# Minibinder variants against an AAA+ ATPase domain-containing protein

The target was an AAA+ ATPase domain-containing protein.

Target sequence: MASVILYGPPGSGKTTLAALVSQATGRRFEALSALSAGVKEVRAVIDEARRGLLAGEQTVLFIDEVHRFSKTQQDALLSAVENRVVLLVAATTENPSFAVVAPLLSRSLILQLRPLTPTTFGSSCSVRSRIPAGSAGAWW

Starting binder: MSSSEELKKLFSSFIKKNGITIRSLALLMYNAFGDDDSNISREQYLKAVKLVFPKKDPDEMFREGDEQAKKNGGYIDIEVFYEIVARYQ

This is the structural model for those sequences.
Amino acid sequence: MASVILYGPPGSGKTTLAALVSQATGRRFEALSALSAGVKEVRAVIDEARRGLLAGEQTVLFIDEVHRFSKTQQDALLSAVENRVVLLVAATTENPSFAVVAPLLSRSLILQLRPLTPTTFGSSCSVRSRIPAGSAGAWW
Amino acid sequence: MSSSEELKKLFSSFIKKNGITIRSLALLMYNAFGDDDSNISREQYLKAVKLVFPKKDPDEMFREGDEQAKKNGGYIDIEVFYEIVARYQ
Repeated sequence: MASVILYGPPGSGKTTLAALVSQATGRRFEALSALSAGVKEVRAVIDEARRGLLAGEQTVLFIDEVHRFSKTQQDALLSAVENRVVLLVAATTENPSFAVVAPLLSRSLILQLRPLTPTTFGSSCSVRSRIPAGSAGAWW
Repeated sequence: MSSSEELKKLFSSFIKKNGITIRSLALLMYNAFGDDDSNISREQYLKAVKLVFPKKDPDEMFREGDEQAKKNGGYIDIEVFYEIVARYQ
């Protein structure tokens, strides 16, 4: 059982897919955002997952925007991943080769997601006045 | 009953709305259902296939899985699973 890295832009369904995996496999779902979660919160979830595992309960730990964790914070996940305490699902909008520490990356299945949107946007080239006279900032 | 059917609808809707390939989703589900030895039981295989291919005939898809499982102690290895999935894309 490998960790999973979901690589894709905002709105590509990363959290939804992680929740579906949890639901399909009968695992608990714990979600953290690297924007707001510190090492203390990560350890607390891992400790709960370890206790649950002893009682036969498995956990998906979803970490959104994992690229915002420092290398030290990502290293804190490695023991739980290596010991299979959680199924880690990490989400990032950044290239995983630069966003994820090598030991975690090497233990991960990398899946790229993209949103599929209806093509109702026209070519958008119907706006012809791109630079009004005397306004260099009209492009911003 | 409705929970299982609801889950199949959610996966089908997700596949249509997001650019994940069927092969990548099948690998994800194989990884998520399997144990550490990278083998999947017949029961886990059926669950994964029903989620990924809700409209396909499961009896036809399972015929090759059944033959592999008979030869492999009730388990289907990842290469056979991948070949079956690739055939029914």

All structures and binding outcomes here were predicted by computer, not measured.

## Helices 1 and 2 and the target's N-terminus

The first variant swapped the binder's phenylalanine 14 to tyrosine and serine 24 to glutamine. Phe14, in helix 1, had rested against target Gly13, Thr16, Leu17 and Leu20, while Ser24, in helix 2, had grazed Leu111. The pair was expected to enhance affinity and became the parent. Tyr14 kept the packing and hydrogen-bonded to the target backbone at Ser12 and Gly13. Gln24 lay against target Leu111 and bonded to the Gln112 backbone. Either swap could have helped by reaching exposed backbone.

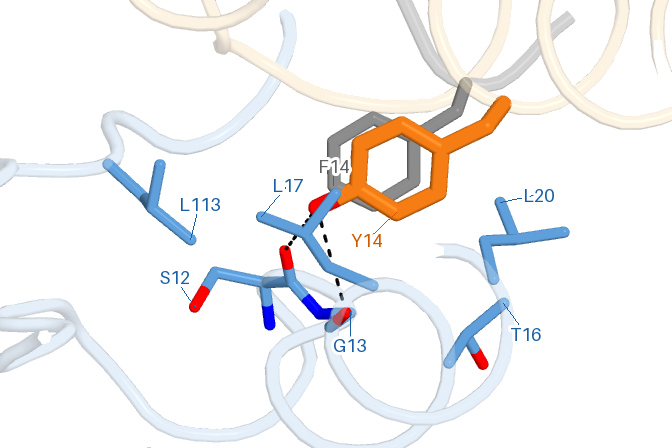
Phenylalanine 14 to tyrosine near target Ser12, Gly13 and Leu17, with the old side chain gray, the new orange and target residues blue. Only one of the repeated predictions is pictured each time, with dashes for its possible hydrogen bonds; a bond that most other predictions lack is treated as absent in the text.

Next came phenylalanine 33 to methionine in helix 2, where the ring had covered target Ala24 and Thr25. This was expected to reduce affinity sharply. No reliable binding arrangement emerged, suggesting that a flexible chain could not replace the broad ring.

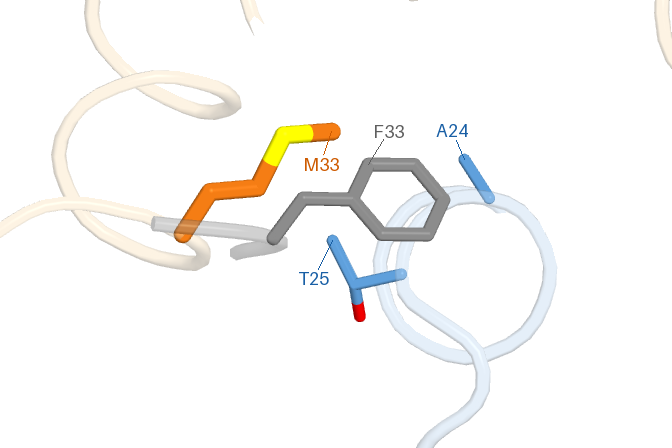
Phenylalanine 33 to methionine beside target Ala24 and Thr25.

The third variant combined methionine 1 to serine, asparagine 18 to histidine and asparagine 31 to threonine. Met1 had brushed target Gln23 and Gly26, and the loop residue Asn18 had skimmed Gly11 through Gly13 and Leu116. Asn31, in helix 2, had contacted target Ala2 and Leu109, bonding to the Ala2 backbone. Expected to enhance affinity, all three were kept. Ser1 made no lasting contact, and Thr31 met target Met1. His18 settled against target Ser12 and Gly13 with a hydrogen bond to the Ser12 backbone, a plausible but unisolated contribution. Binder Arg23 and Leu51 also picked up target Trp140 and Ala24, respectively.

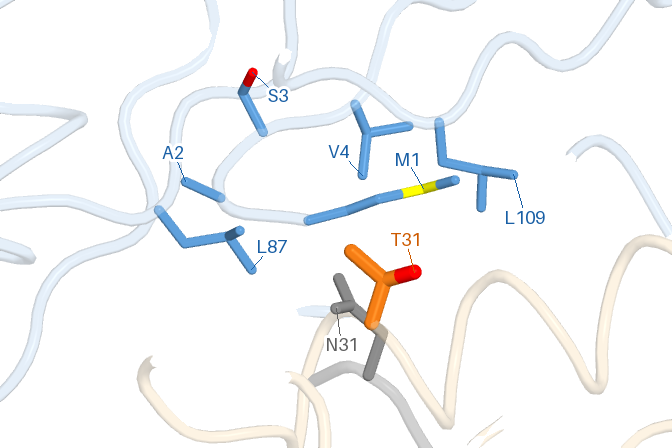
Asparagine 31 to threonine near target Met1, Ala2 and Val4.

Isoleucine 78 to arginine changed a helix 5 residue with no consistent hold on the target. The swap was expected to enhance affinity and joined the parent. Arg78 only grazed target Met1, and binder Leu51 lost its contact, so the contacts did not explain the gain.

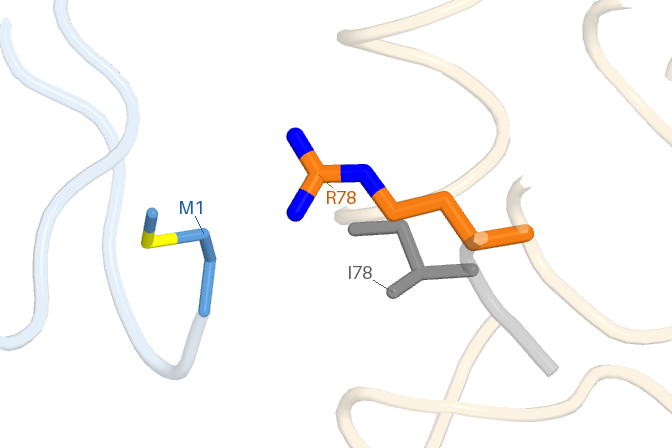
Isoleucine 78 to arginine near target Met1.

Threonine 31 to lysine came with alanine 86 to leucine and arginine 87 to histidine. Of the old residues, only Thr31 had steadily touched the target, at Met1. The set was expected to reduce affinity and was dropped. Lys31 bonded to the target backbone at Met1 and Arg107 and contacted Ala2, Ser3 and Leu109, while the helix 5 replacements stayed uninvolved. More contacts did not ensure a better prediction.

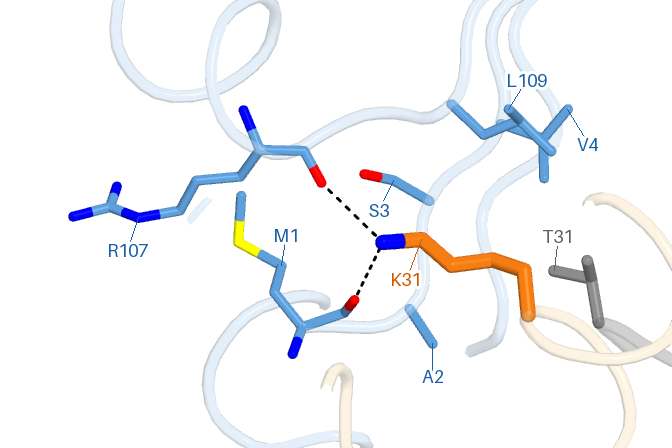
Threonine 31 to lysine near target Met1, Arg107 and Leu109.

## The hydrophobic face

Methionine 29 to isoleucine altered a helix 2 residue that had lightly touched target Val21. Affinity was expected to fall, so the parent stood. Ile29 lost that contact, and its branched shape may have suited the helix less well.

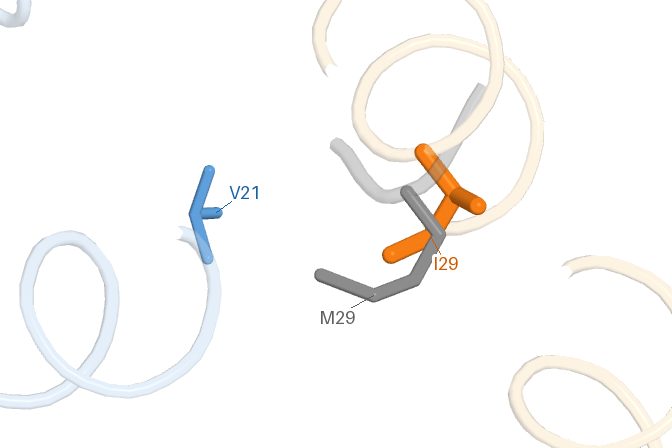
Methionine 29 to isoleucine near target Val21.

Another variant paired alanine 32 to tryptophan with alanine 86 to methionine. Ala32, in helix 2, had hydrogen-bonded through its backbone to target Arg27, while Ala86 had no regular partner. Together they were expected to reduce affinity greatly. The binder could not be placed with confidence. Crowding by tryptophan seemed likely, though it was not tested alone.

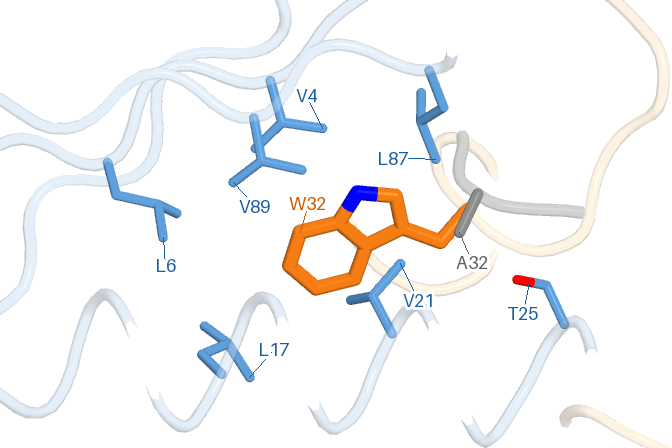
Alanine 32 to tryptophan, laid onto the parent's pose, near target Val21, Thr25 and Leu87.

Phenylalanine 11 to serine and leucine 28 to tyrosine were tried together. Phe11, in helix 1, had covered target Leu20 and Ala24, and Leu28, in helix 2, had nestled among Val4, Leu17, Val21 and Leu111. A large reduction in affinity was expected, with no dependable pose. Removing one hydrophobic anchor or forcing a polar-tipped ring into an oily pocket could each have been responsible.

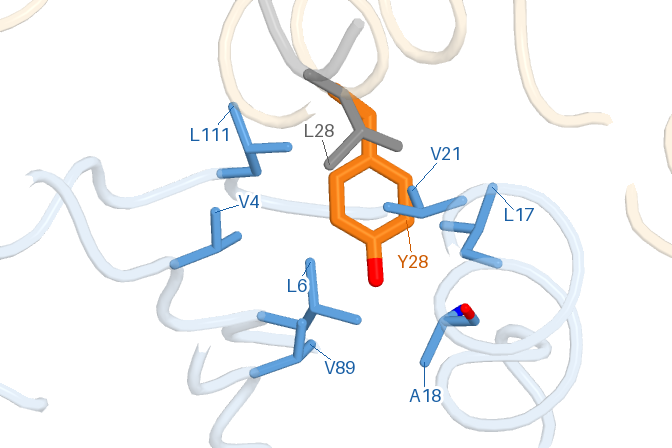
Leucine 28 to tyrosine among target Val4, Leu17, Val21 and Leu111.

Leucine 28 to methionine, in that same pocket, accompanied arginine 87 to glutamate, away from the interface. The pair was expected to reduce affinity and was set aside. Met28 kept leucine's contacts and added target Val89, while Glu87 found no partner. Binder Ile20 gained target Leu113, but Tyr14 lost its bond to target Ser12. Neither swap could be singled out.

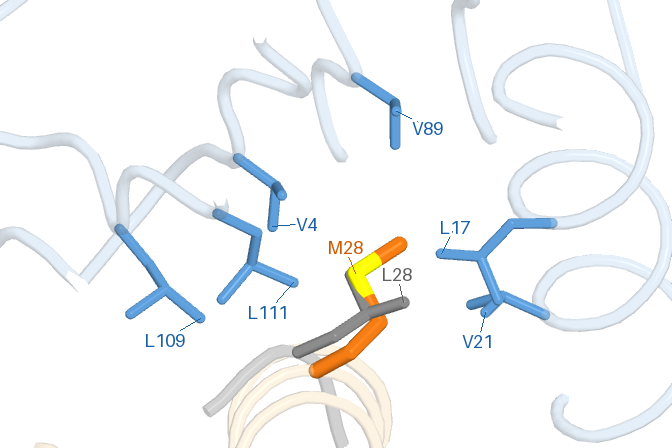
Leucine 28 to methionine near target Val4, Val89 and Leu111.

Lysine 17 to glutamate reversed a helix 1 charge that had not consistently engaged the target. This was expected to reduce affinity. Glu17 merely brushed target Leu116, leaving the cause unclear.

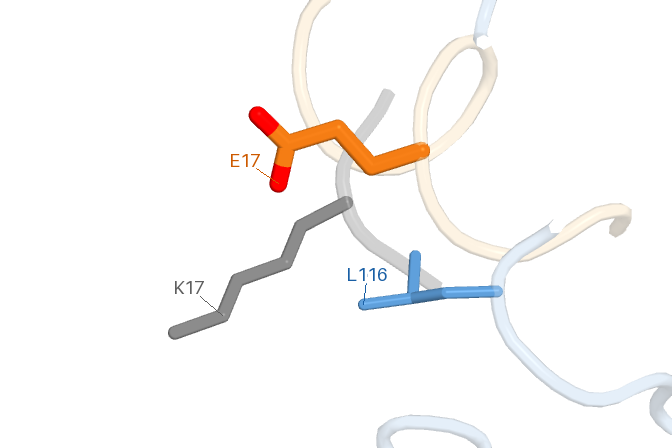
Lysine 17 to glutamate near target Leu116.

Leucine 27 to valine shortened a helix 2 side chain lying against target Leu109. The expected effect was reduced affinity. Val27 still reached that leucine but perhaps covered less of it.

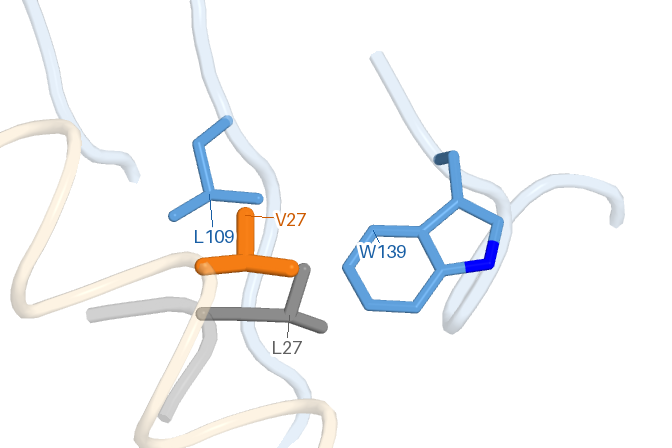
Leucine 27 to valine near target Leu109 and Trp139.

Phenylalanine 11 to tyrosine added a hydroxyl to the ring over target Leu20 and Ala24. It was expected to reduce affinity steeply, and the parent stayed. Tyr11 retained the packing and bonded to the target backbone at Leu20 and Val21, while binder Asp36 gained a salt bridge to target Arg84. Burying the hydroxyl may have cost more than these bonds returned.

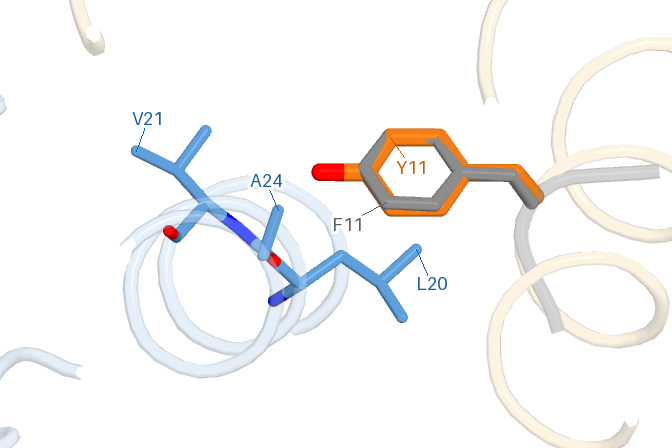
Phenylalanine 11 to tyrosine beside target Leu20, Val21 and Ala24.

## Helix 2 and the following loop

Leucine 27 to methionine and leucine 28 to methionine came with serine 38 to aspartate. The leucines had contacted target Leu109 and the Val4 pocket, respectively, while Ser38, in the loop, had no stable partner. This combination was expected to enhance affinity and became the parent. Met27 held target Leu109, Met28 again added Val89, and Asp38 grazed Met1. Binder Ile20 gained target Leu17 and Leu113, and binder Asp36 formed a salt bridge with Arg84, although the Tyr14 bond to target Ser12 and the Phe33 contact with target Ala24 disappeared. Flexible methionines may have fitted better together, but Met28's mixed results left the credit uncertain.

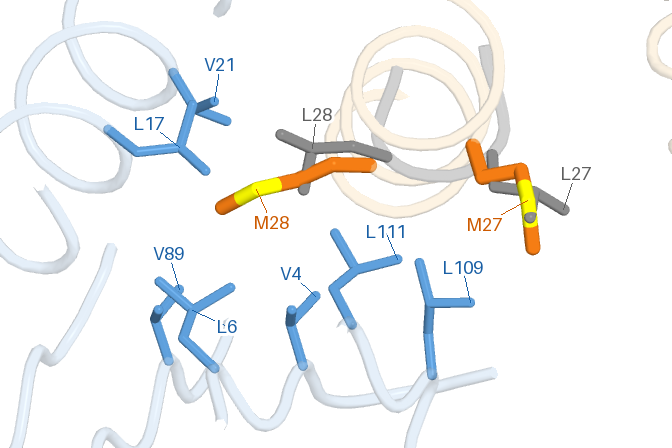
Leucines 27 and 28 to methionine near target Val4, Val89 and Leu109.

Alanine 32 to valine enlarged the residue whose backbone bonded to target Arg27. Affinity was expected to drop substantially. Val32 kept the bond and met target Val21, Thr25 and Leu87, and the lost Tyr14 and Phe33 contacts returned. However, binder Met28 lost target Val4 and Val89, and Ile20 lost target Leu17. The extra bulk probably wedged helix 2 away from its pocket.

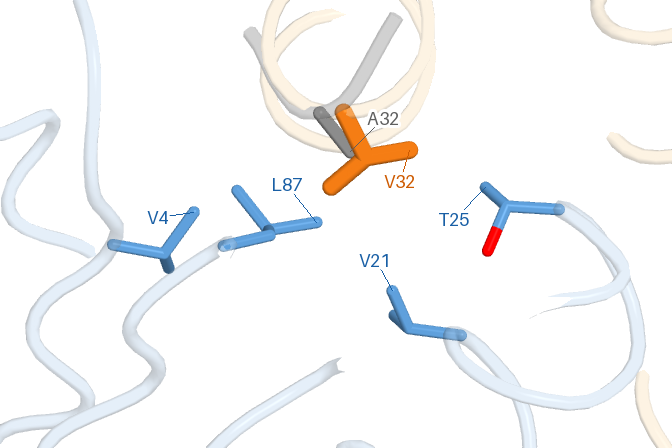
Alanine 32 to valine near target Val21, Thr25 and Leu87, with the parent laid onto the new pose.

Aspartate 36 to glutamate lengthened the loop residue that had leaned on target Arg84 and formed a salt bridge with it. The swap was expected to enhance affinity and was carried forward. Glu36 kept the packing without the salt bridge, so the contacts offered no clear explanation.

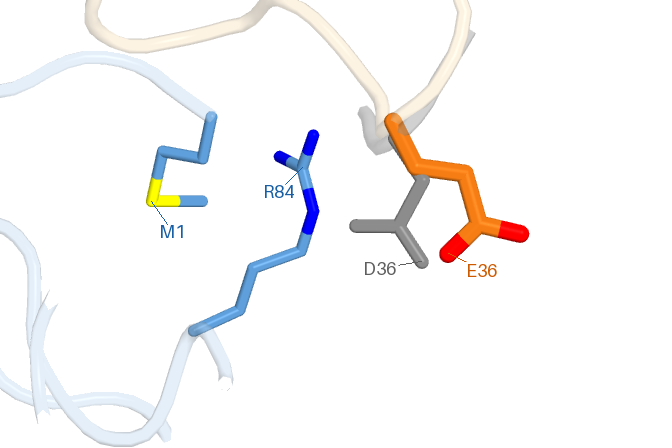
Aspartate 36 to glutamate near target Met1 and Arg84.

Serine 2 to leucine was combined with alanine 32 to valine. Ser2 had no lasting target contact, and Ala32 had its backbone bond to target Arg27. The pair was expected to reduce affinity and was not kept. The binder shifted, with Leu2 contacting and backbone-bonding to target Gln23. Val32 met target Val21, Thr25 and Leu87 but lost the Arg27 bond. Despite new hydrogen bonds elsewhere, binder Met28 again lost target Val4, consistent with crowding by valine.

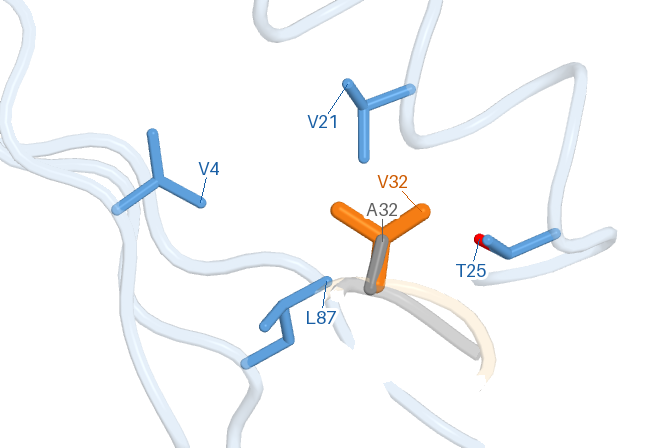
Alanine 32 to valine near target Val4, Val21 and Thr25, with the parent laid onto the shifted pose.

## The whole interface

The best design was the parent carrying Glu36, with a confidently modelled interface and much higher expected affinity than the start.

Final binder: SSSSEELKKLFSSYIKKHGITIRQLAMMMYTAFGDEDDNISREQYLKAVKLVFPKKDPDEMFREGDEQAKKNGGYIDREVFYEIVARYQ

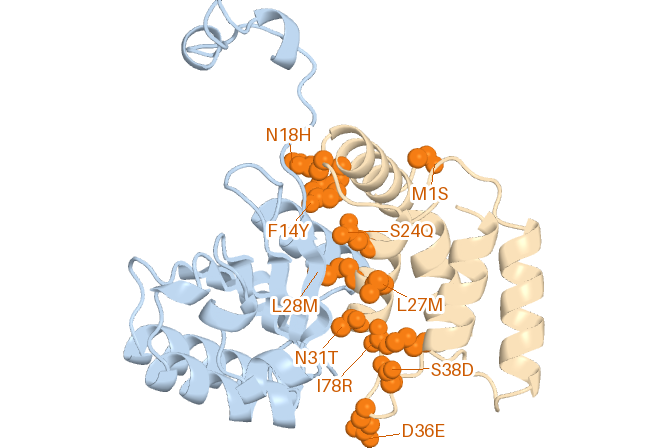
The final complex, with the target pale blue, the binder pale orange and changed side chains as orange spheres.

The predictions favored a hydrophobic binder face: Leu7, Leu10 and Phe11 along the target's Leu20 to Ala24 stretch, Phe33 over target Thr25, and Ile20 against target Leu17 and Leu113. Binder positions 27 and 28 suited long nonpolar side chains, covering target Leu109 and filling the pocket around Val4 and Leu111. Position 32 did best as a small alanine.

Around that face, the favored designs had Tyr14, His18 and Gln24 hydrogen-bonding to target backbone, Thr31 beside target Val4, and Glu36 against target Arg84. Arg78 was also favored, for unclear reasons. The predictions argued against a hydroxyl at binder position 11, bulk at 32, losing the ring at 33, valine at 27, isoleucine at 29 and glutamate at 17.